Side-chain replacements in an antibody against a cupin protein

The target is a cupin type-2 domain-containing protein from Bacteroidota, and the sequence used here may cover just one domain. Its site combines beta strands with neighboring loops, offering hydrophobic side chains, exposed backbone and scattered charges. The binder is an antibody Fv.

Target sequence: MEPNSLTVLDLGDLTQAVTTYTNLSLAAVNDHVVKVSVMTEPYHWHYHPNSDETFIMIEGVLLIDLETETIELQPGQLVTIPKNRIHRTRPKGERSVNLTVEHSDIETVSVDGAGL

Starting antibody: VH: EVQLLESGGGLVQPGGSLRLSCAASGFTFIVYAMSWVRQAPGKGLEWVSSITGVLRNTYYADSVKGRFTISRDNSKNTLYLQMNSLRAEDTAVYYCARAIEHGGGKSLLLDVWGQGTTVTVSS VL: QAVLTQPASLSASPGASASLTCTLRSGISVGGYSIYWYQQKPGSPPQYLLRYYSDSAKQQGSGVPSRFSGSKDASANAGILLISGLQSEDEADYYCMISHNYGNVFGGGTKLTVL

Predicted complex (target, then binder):
């Protein structure tokens, strides 16, 4: 049985009372997963060797730092970060809410933050 | 308010079995990972097992692999730990904890803990 | 070889600072991990305090006073929990934790006594 198929989730209900950096896996789509991220502080530099990662902006503004530029993601916008691309994410203000779509077995390789 | 209430602890002989339950309320259980952590009398914390939310992937400490099974019933908002082939060293307070994924999904922050249920394994 | 090593006890005076260390074993670099800290008072479950990866990637737990902070000492391969302005209610056991591949590892804990 697919336990979360046909379950309606409300992003407002899941996130409105969340005050700390929180990632939640919302649904599986074949071998991919949809997650929501409430960010209240930056996440460190990293990359994913086995998955692209699509960010879909919902609330606030998300900054995605790359080695050579920063992407500013506004509500209603999306961007895909390719596998192996070193990046970090941070809210522009105190708080942001975005979705991600990524492989369900996504791996994360941390990069020492001081070196980047 | 978020609440976790463990139950099912008790006295059991070595080689016996016991099933722990953790009733969850005040949050959308299905989207959160959950963990069991134990603490032997006078000792430190030891992670036992975790289960992810929608994907239900399971993970175990080496000390319990093959003997313990973590599971969840999302329709009942309940986490379980089936403990088989129990040993004296499994004697501990067992805590249920809600887990939040950080940084791409393979790090688990244990942000809310239950009060624990005591398991005693002795002859 | 324990993955995380903490001193068993530490004493400090009210108003002073305490620096609690969490040393990763050889072969595991502190720079690659978030260090999570938990406080446990007698008879109670642990409570999340904070997470530290770097000065730009860290998190204070909900309701945790700012006198609790995290850092790392790369030369010692250690995470550090600093508690400044010690109060009597800070007397507790403190555990560090790392998380990797959905598995968690705790340190042995440090008993902090506030004299």

All structures and outcomes here are model predictions, untested by experiment. Heavy- and light-chain residues carry the prefixes H: and L:, while target residues have none. Numbering runs sequentially along each chain.

At the start, H:E101 in CDR-H3 pairs its backbone with that of N23 and forms a salt bridge with K35. Beside it, H:I100 rests against T22 and H:H102 against Y21. CDR-H1 covers a leucine-rich patch including L9, L24 and L26, and the light chain meets E41, H44 and S110. Each round makes replacements in the running best, initially this antibody.

Round 1 tries H:K106→G/L:A57→S, and the predicted interaction keeps about the strength of the running best. The lysine only grazes D105 and I106, so glycine has little to lose. Serine gives up alanine's contact with H44, while elsewhere H:L55 gains hydrophobic contacts. These changes may offset one another, and the starting antibody stays.

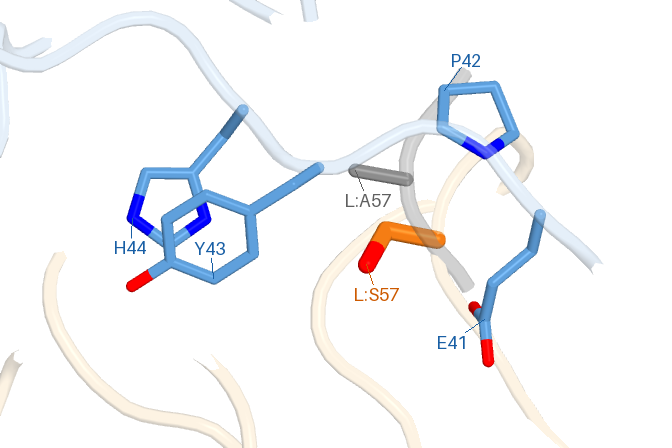
L:A57→S near E41, P42 and H44, with the old side chain gray, the new one orange and target residues blue. Each close-up shows one of several predicted models, with close polar atoms joined by dashes; the text follows the consensus of the predictions, so the two can differ.

In round 2, our model estimates that H:I30→L/H:G104→E boosts binding. Leucine touches T7 where isoleucine touched N4. Glutamate replaces glycine's glancing contacts by lying against Y43 and hydrogen-bonding to H46 and H48, with a backbone hydrogen bond to T108. Histidines can donate hydrogen bonds to a carboxylate, which may outweigh repulsion from nearby E53. This round cannot divide the credit, and both replacements are carried forward.

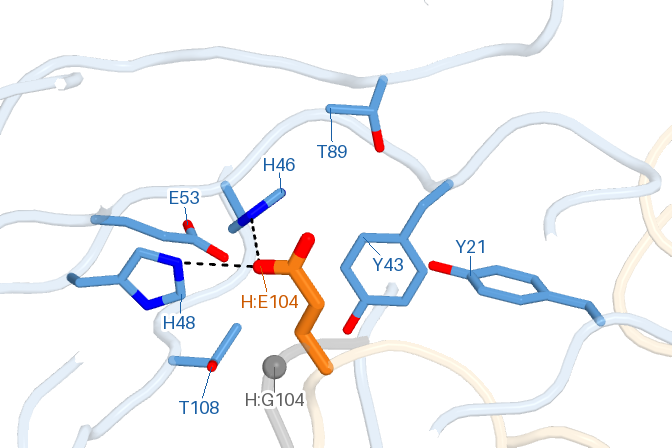
H:G104→E among Y43, H46, H48, E53 and T108.

For round 3, our calculations indicate that H:G105→P/L:S34→L disfavors complex formation. Glycine only brushes Y43, whereas proline settles against I106 and T108, but H:E101 and H:G103 lose contacts with N23. Proline's restricted backbone may distort the loop. Neither light-chain residue steadily touches the target, and the pair is dropped.

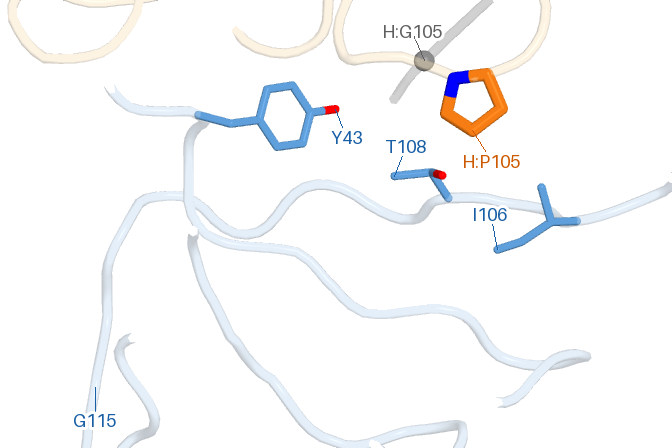
H:G105→P beside Y43, I106 and T108.

Round 4 makes H:Y32→F, and the modelled interaction stays level with the running best. Both rings lie against L24, suggesting that the hydroxyl adds little to this hydrophobic contact. Tyrosine is retained.

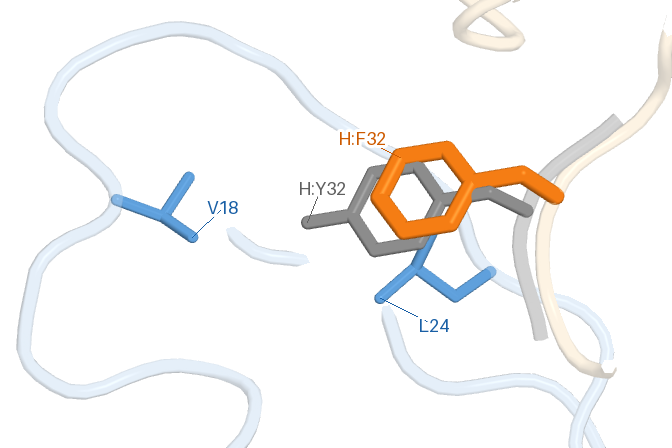
H:Y32→F with V18 and L24.

In round 5, the model estimates that H:V54→Y/L:S34→W diminishes binding. Tyrosine keeps valine's contacts with L26 and A27 but loses S25. Tryptophan reaches Y43 and hydrogen-bonds to H44, where serine had no lasting contact. The bulky rings may be hard to accommodate, although the contacts do not clearly explain the decline. Neither is kept.

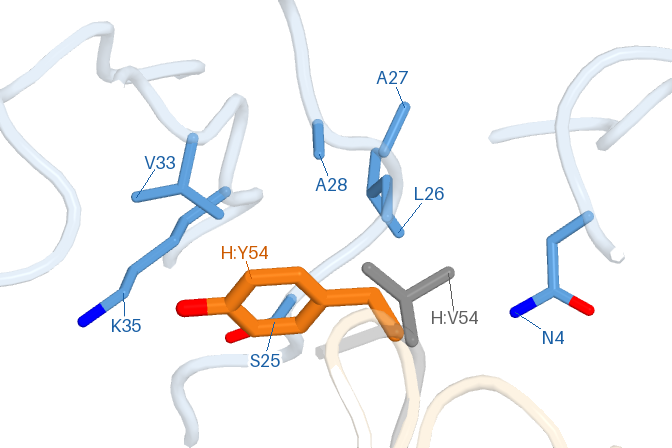
H:V54→Y alongside S25, L26 and A27.

For round 6, calculations indicate that H:G105→F is roughly neutral toward complex formation. Where glycine skims Y43, the ring lies against Y43, H44 and S110, but H:E101 loses its packing against N23. A gain in one part of a loop can apparently be paid for in another. Glycine stays.

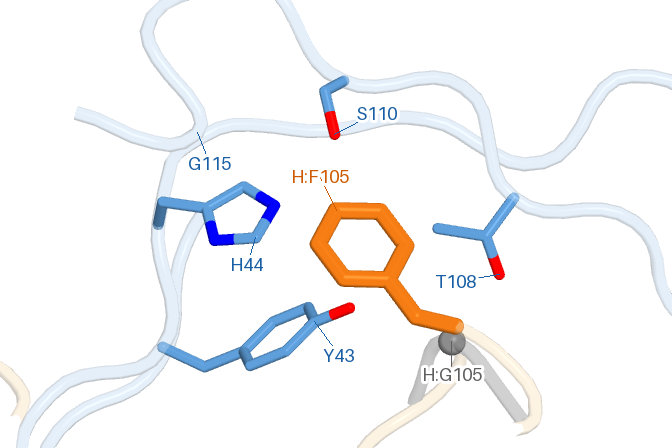
H:G105→F near Y43, H44 and S110.

Round 7 tries H:L55→K/L:R51→N, and the predicted interaction loses strength against the running best. Lysine brings a charge to where leucine touched the nonpolar M1, A28 and V33, and it meets A28 and S104 instead. The shorter, neutral asparagine loses arginine's salt bridge with E41. Either change could be costly, and both are discarded.

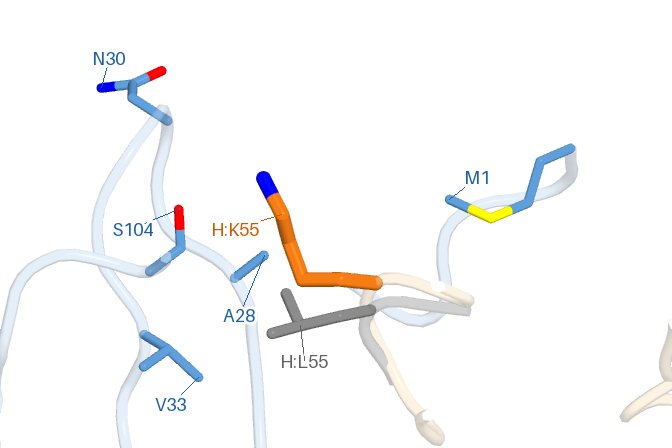
H:L55→K with M1, A28, V33 and S104.

In round 8, our model estimates that H:G105→H/L:S56→N leaves binding essentially unchanged. Histidine adds a hydrogen bond to K35 that glycine lacked, while asparagine, like serine, only grazes E41 and P42. A new hydrogen bond may gain little when it replaces bonds to water. The running best stands.

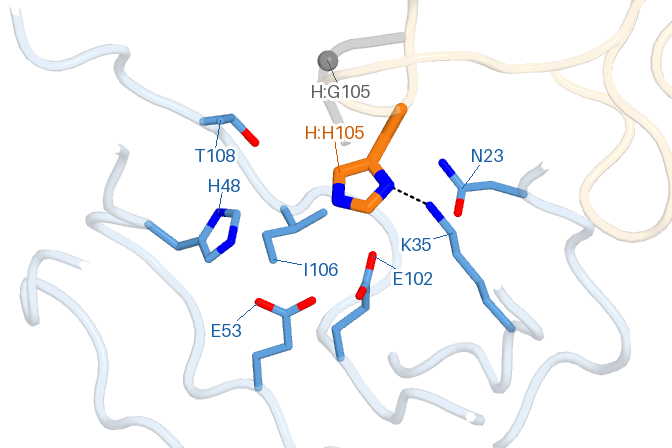
H:G105→H near N23, K35 and H48.

For round 9, our calculations indicate that H:V54→I/L:G31→S is about neutral toward complex formation. Isoleucine keeps L26 but not valine's contacts with S25 and A27, and the light-chain position trades a faint touch on G113 for one on D112. The contacts do not show why the lost packing is tolerated. Neither replacement is adopted.

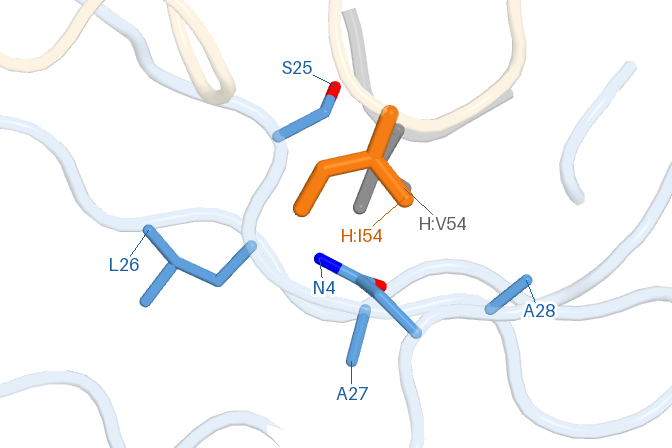
H:V54→I beside S25, L26 and A27.

Round 10 makes L:G32→S, and the computed interaction holds the strength of the running best. Glycine has no stable contact and serine merely brushes D112, so this position seems peripheral. Glycine remains.

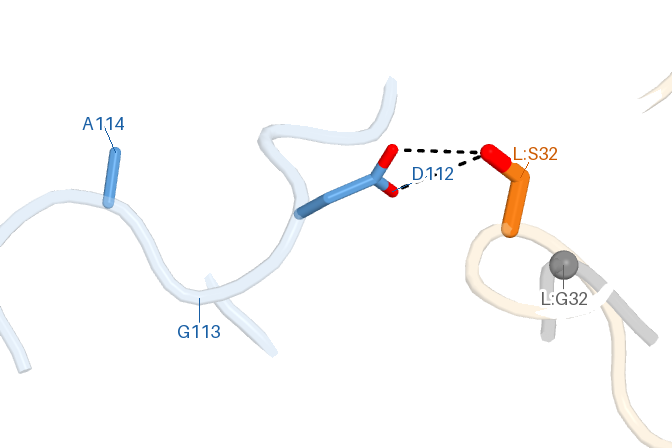
L:G32→S near D112, G113 and A114.

In round 11, the model estimates that H:A33→P boosts binding. Neither residue steadily touches the target, and H:V31 even loses its contact with L9, so the contacts do not explain the gain. Proline may help hold CDR-H1 in a shape suited to the site. It joins the running best.

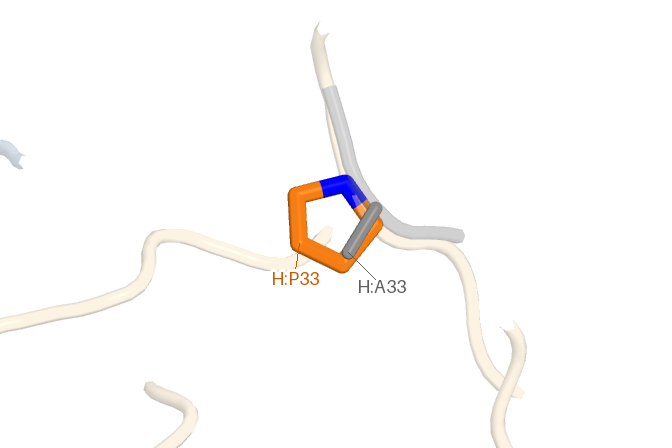
H:A33→P, with no target residue close enough to be drawn.

For round 12, calculations indicate that H:L55→V/H:G103→R strongly disfavors complex formation. Leucine and valine both make only faint contacts here. Glycine's backbone hydrogen bond to N23 gives way to an arginine that presses against N23 and Y43 and forms a salt bridge with E53, while neighboring H:E104 loses its hold on H46. Crowding by arginine plausibly outweighs the attractive charge pair, though its effect is not isolated. The pair is dropped.

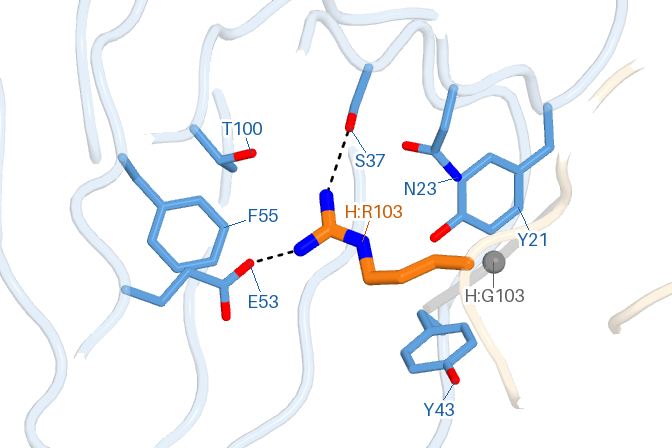
H:G103→R among N23, Y43 and E53.

Round 13 makes H:E104→G, and the predicted interaction loses strength against the running best. The backbone hydrogen bond to T108 survives, but the contacts with Y43, H46 and H48 disappear and the antibody shifts on the target. This lone reversal shows that glutamate contributes in its own right in the model, and it stays.

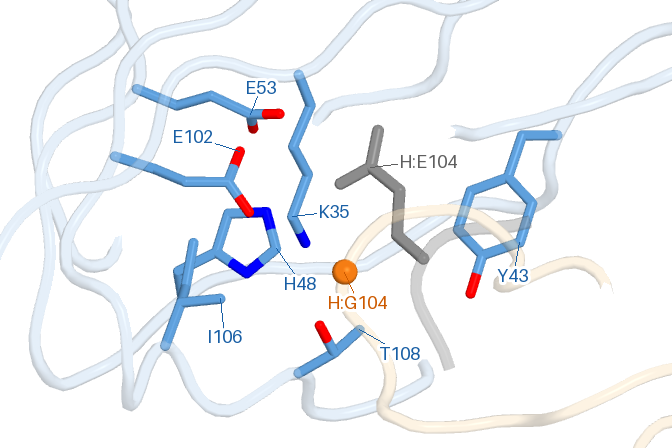
H:E104→G with Y43, H48, E53 and T108.

In round 14, our model estimates that H:E104→P does not appreciably change binding. Proline lacks the hydrogen bonds to the histidines, yet still fits against Y43, H46 and H48 and keeps the backbone bond to T108. It also removes the negative charge near E53. Filling this space may therefore matter more than carrying a carboxylate. Glutamate is retained.

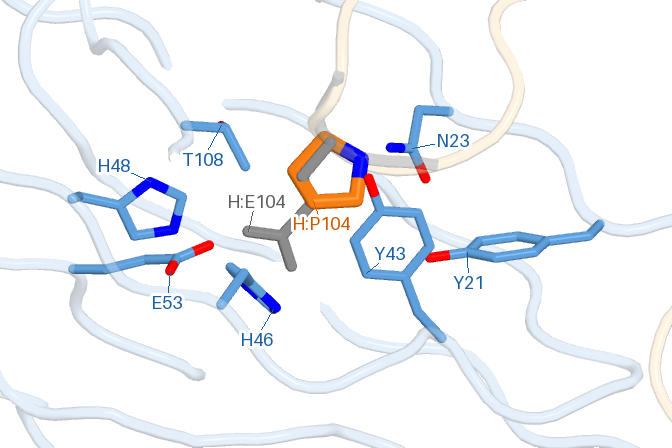
H:E104→P among Y43, H46, H48 and T108.

For round 15, our calculations indicate that H:E104→I disfavors complex formation. Isoleucine touches Y43 and H46 but loses H48 and glutamate's hydrogen bonds, including the one to T108. Hydrophobic bulk alone seems insufficient: glutamate and proline both reach H48 while keeping the T108 bond, a combination that glycine and isoleucine lack. The running best is unchanged.

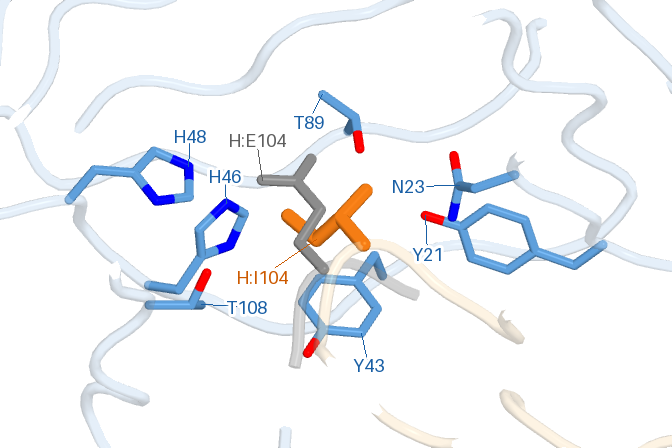
H:E104→I near Y43, H46, H48 and T108.

Round 16 tries H:L30→F/H:Y32→N, and the modelled interaction gains strength over the running best. Phenylalanine exchanges leucine's contact with T7 for M1, P3 and L9, a nonpolar cluster suited to a broad ring. Asparagine gives up tyrosine's contact with L24. The antibody also repositions, releasing L14 from H:T28 and S25 and L26 from H:V54, while gaining contacts with A27, S104 and G113. The benefit may come from the whole rearrangement, and both replacements are carried forward.

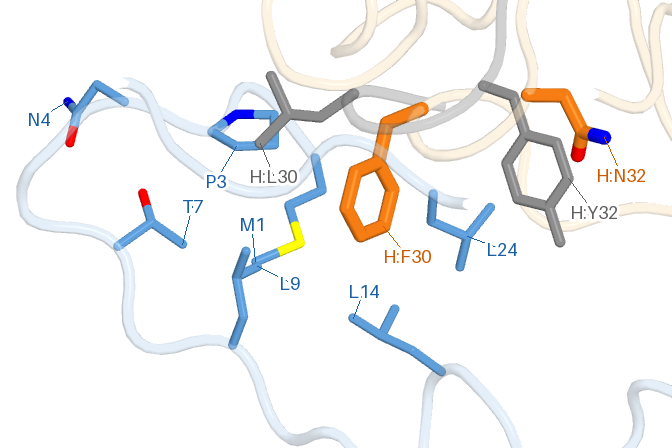
H:L30→F/H:Y32→N with M1, P3, T7, L9 and L24.

In round 17, the model estimates that H:G105→S/L:S29→Y diminishes binding. The heavy-chain serine grazes Y43 and T108 just as glycine does. In the light chain, tyrosine meets D112 but loses serine's close fit against G113 and A114, including a backbone pairing with A114. That loss is the likelier cause, though the round does not separate the two. Neither is kept.

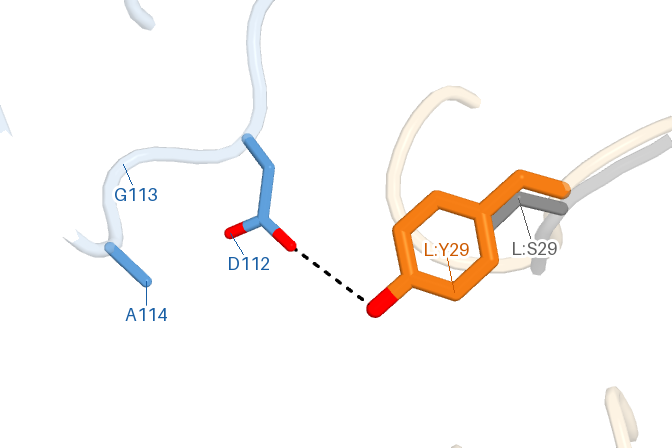
L:S29→Y beside D112, G113 and A114.

The overall best is the design from round 16, which differs from the start by H:I30→F/H:Y32→N/H:A33→P/H:G104→E. It is predicted to bind far better than the starting antibody, and its interface is modelled with confidence.

Final antibody: VH: EVQLLESGGGLVQPGGSLRLSCAASGFTFFVNPMSWVRQAPGKGLEWVSSITGVLRNTYYADSVKGRFTISRDNSKNTLYLQMNSLRAEDTAVYYCARAIEHGEGKSLLLDVWGQGTTVTVSS VL: QAVLTQPASLSASPGASASLTCTLRSGISVGGYSIYWYQQKPGSPPQYLLRYYSDSAKQQGSGVPSRFSGSKDASANAGILLISGLQSEDEADYYCMISHNYGNVFGGGTKLTVL

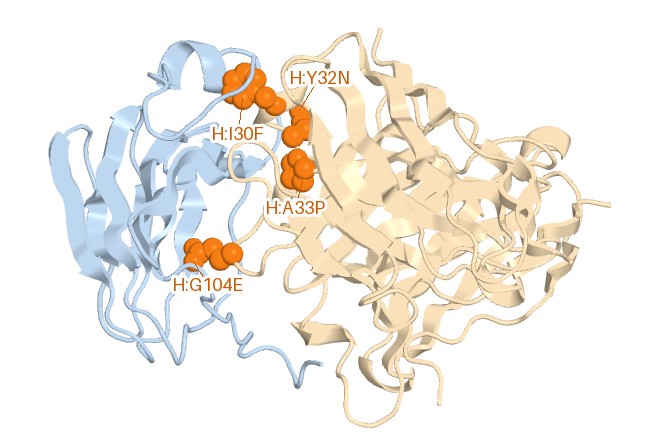
The whole final complex, with the target pale blue, the antibody pale orange and side chains that differ from the start as orange spheres.

Against this target, the predictions favor a CDR-H3 that fits closely along Y21 to N23, with H:I100 and H:H102 supplying packing, acidic H:E101 pairing with K35, and a small H:G103 bonding to N23 through its backbone. Position H:104 is best served by a residue that fits against Y43 and the nearby histidines while preserving the backbone bond to T108. Glutamate and proline do this about equally well, whereas glycine and isoleucine fall short.

Around that center, the predictions favor proline at H:33 and an aromatic H:F30 against the target's nonpolar N-terminal residues, the latter tested only together with H:N32. The best model also keeps hydrophobic H:L55 near A28, positive L:R51 opposite E41, aromatic L:Y53 hydrogen-bonding to H44, and small L:S29 against A114. Variants with arginine at H:103, proline at H:105, tyrosine at H:54 or L:29, a bulky residue at L:34, or no salt bridge to E41 fare worse, though each comes from a paired replacement. Above all, the predictions caution against adding a contact at the expense of the backbone hydrogen bonds already in place.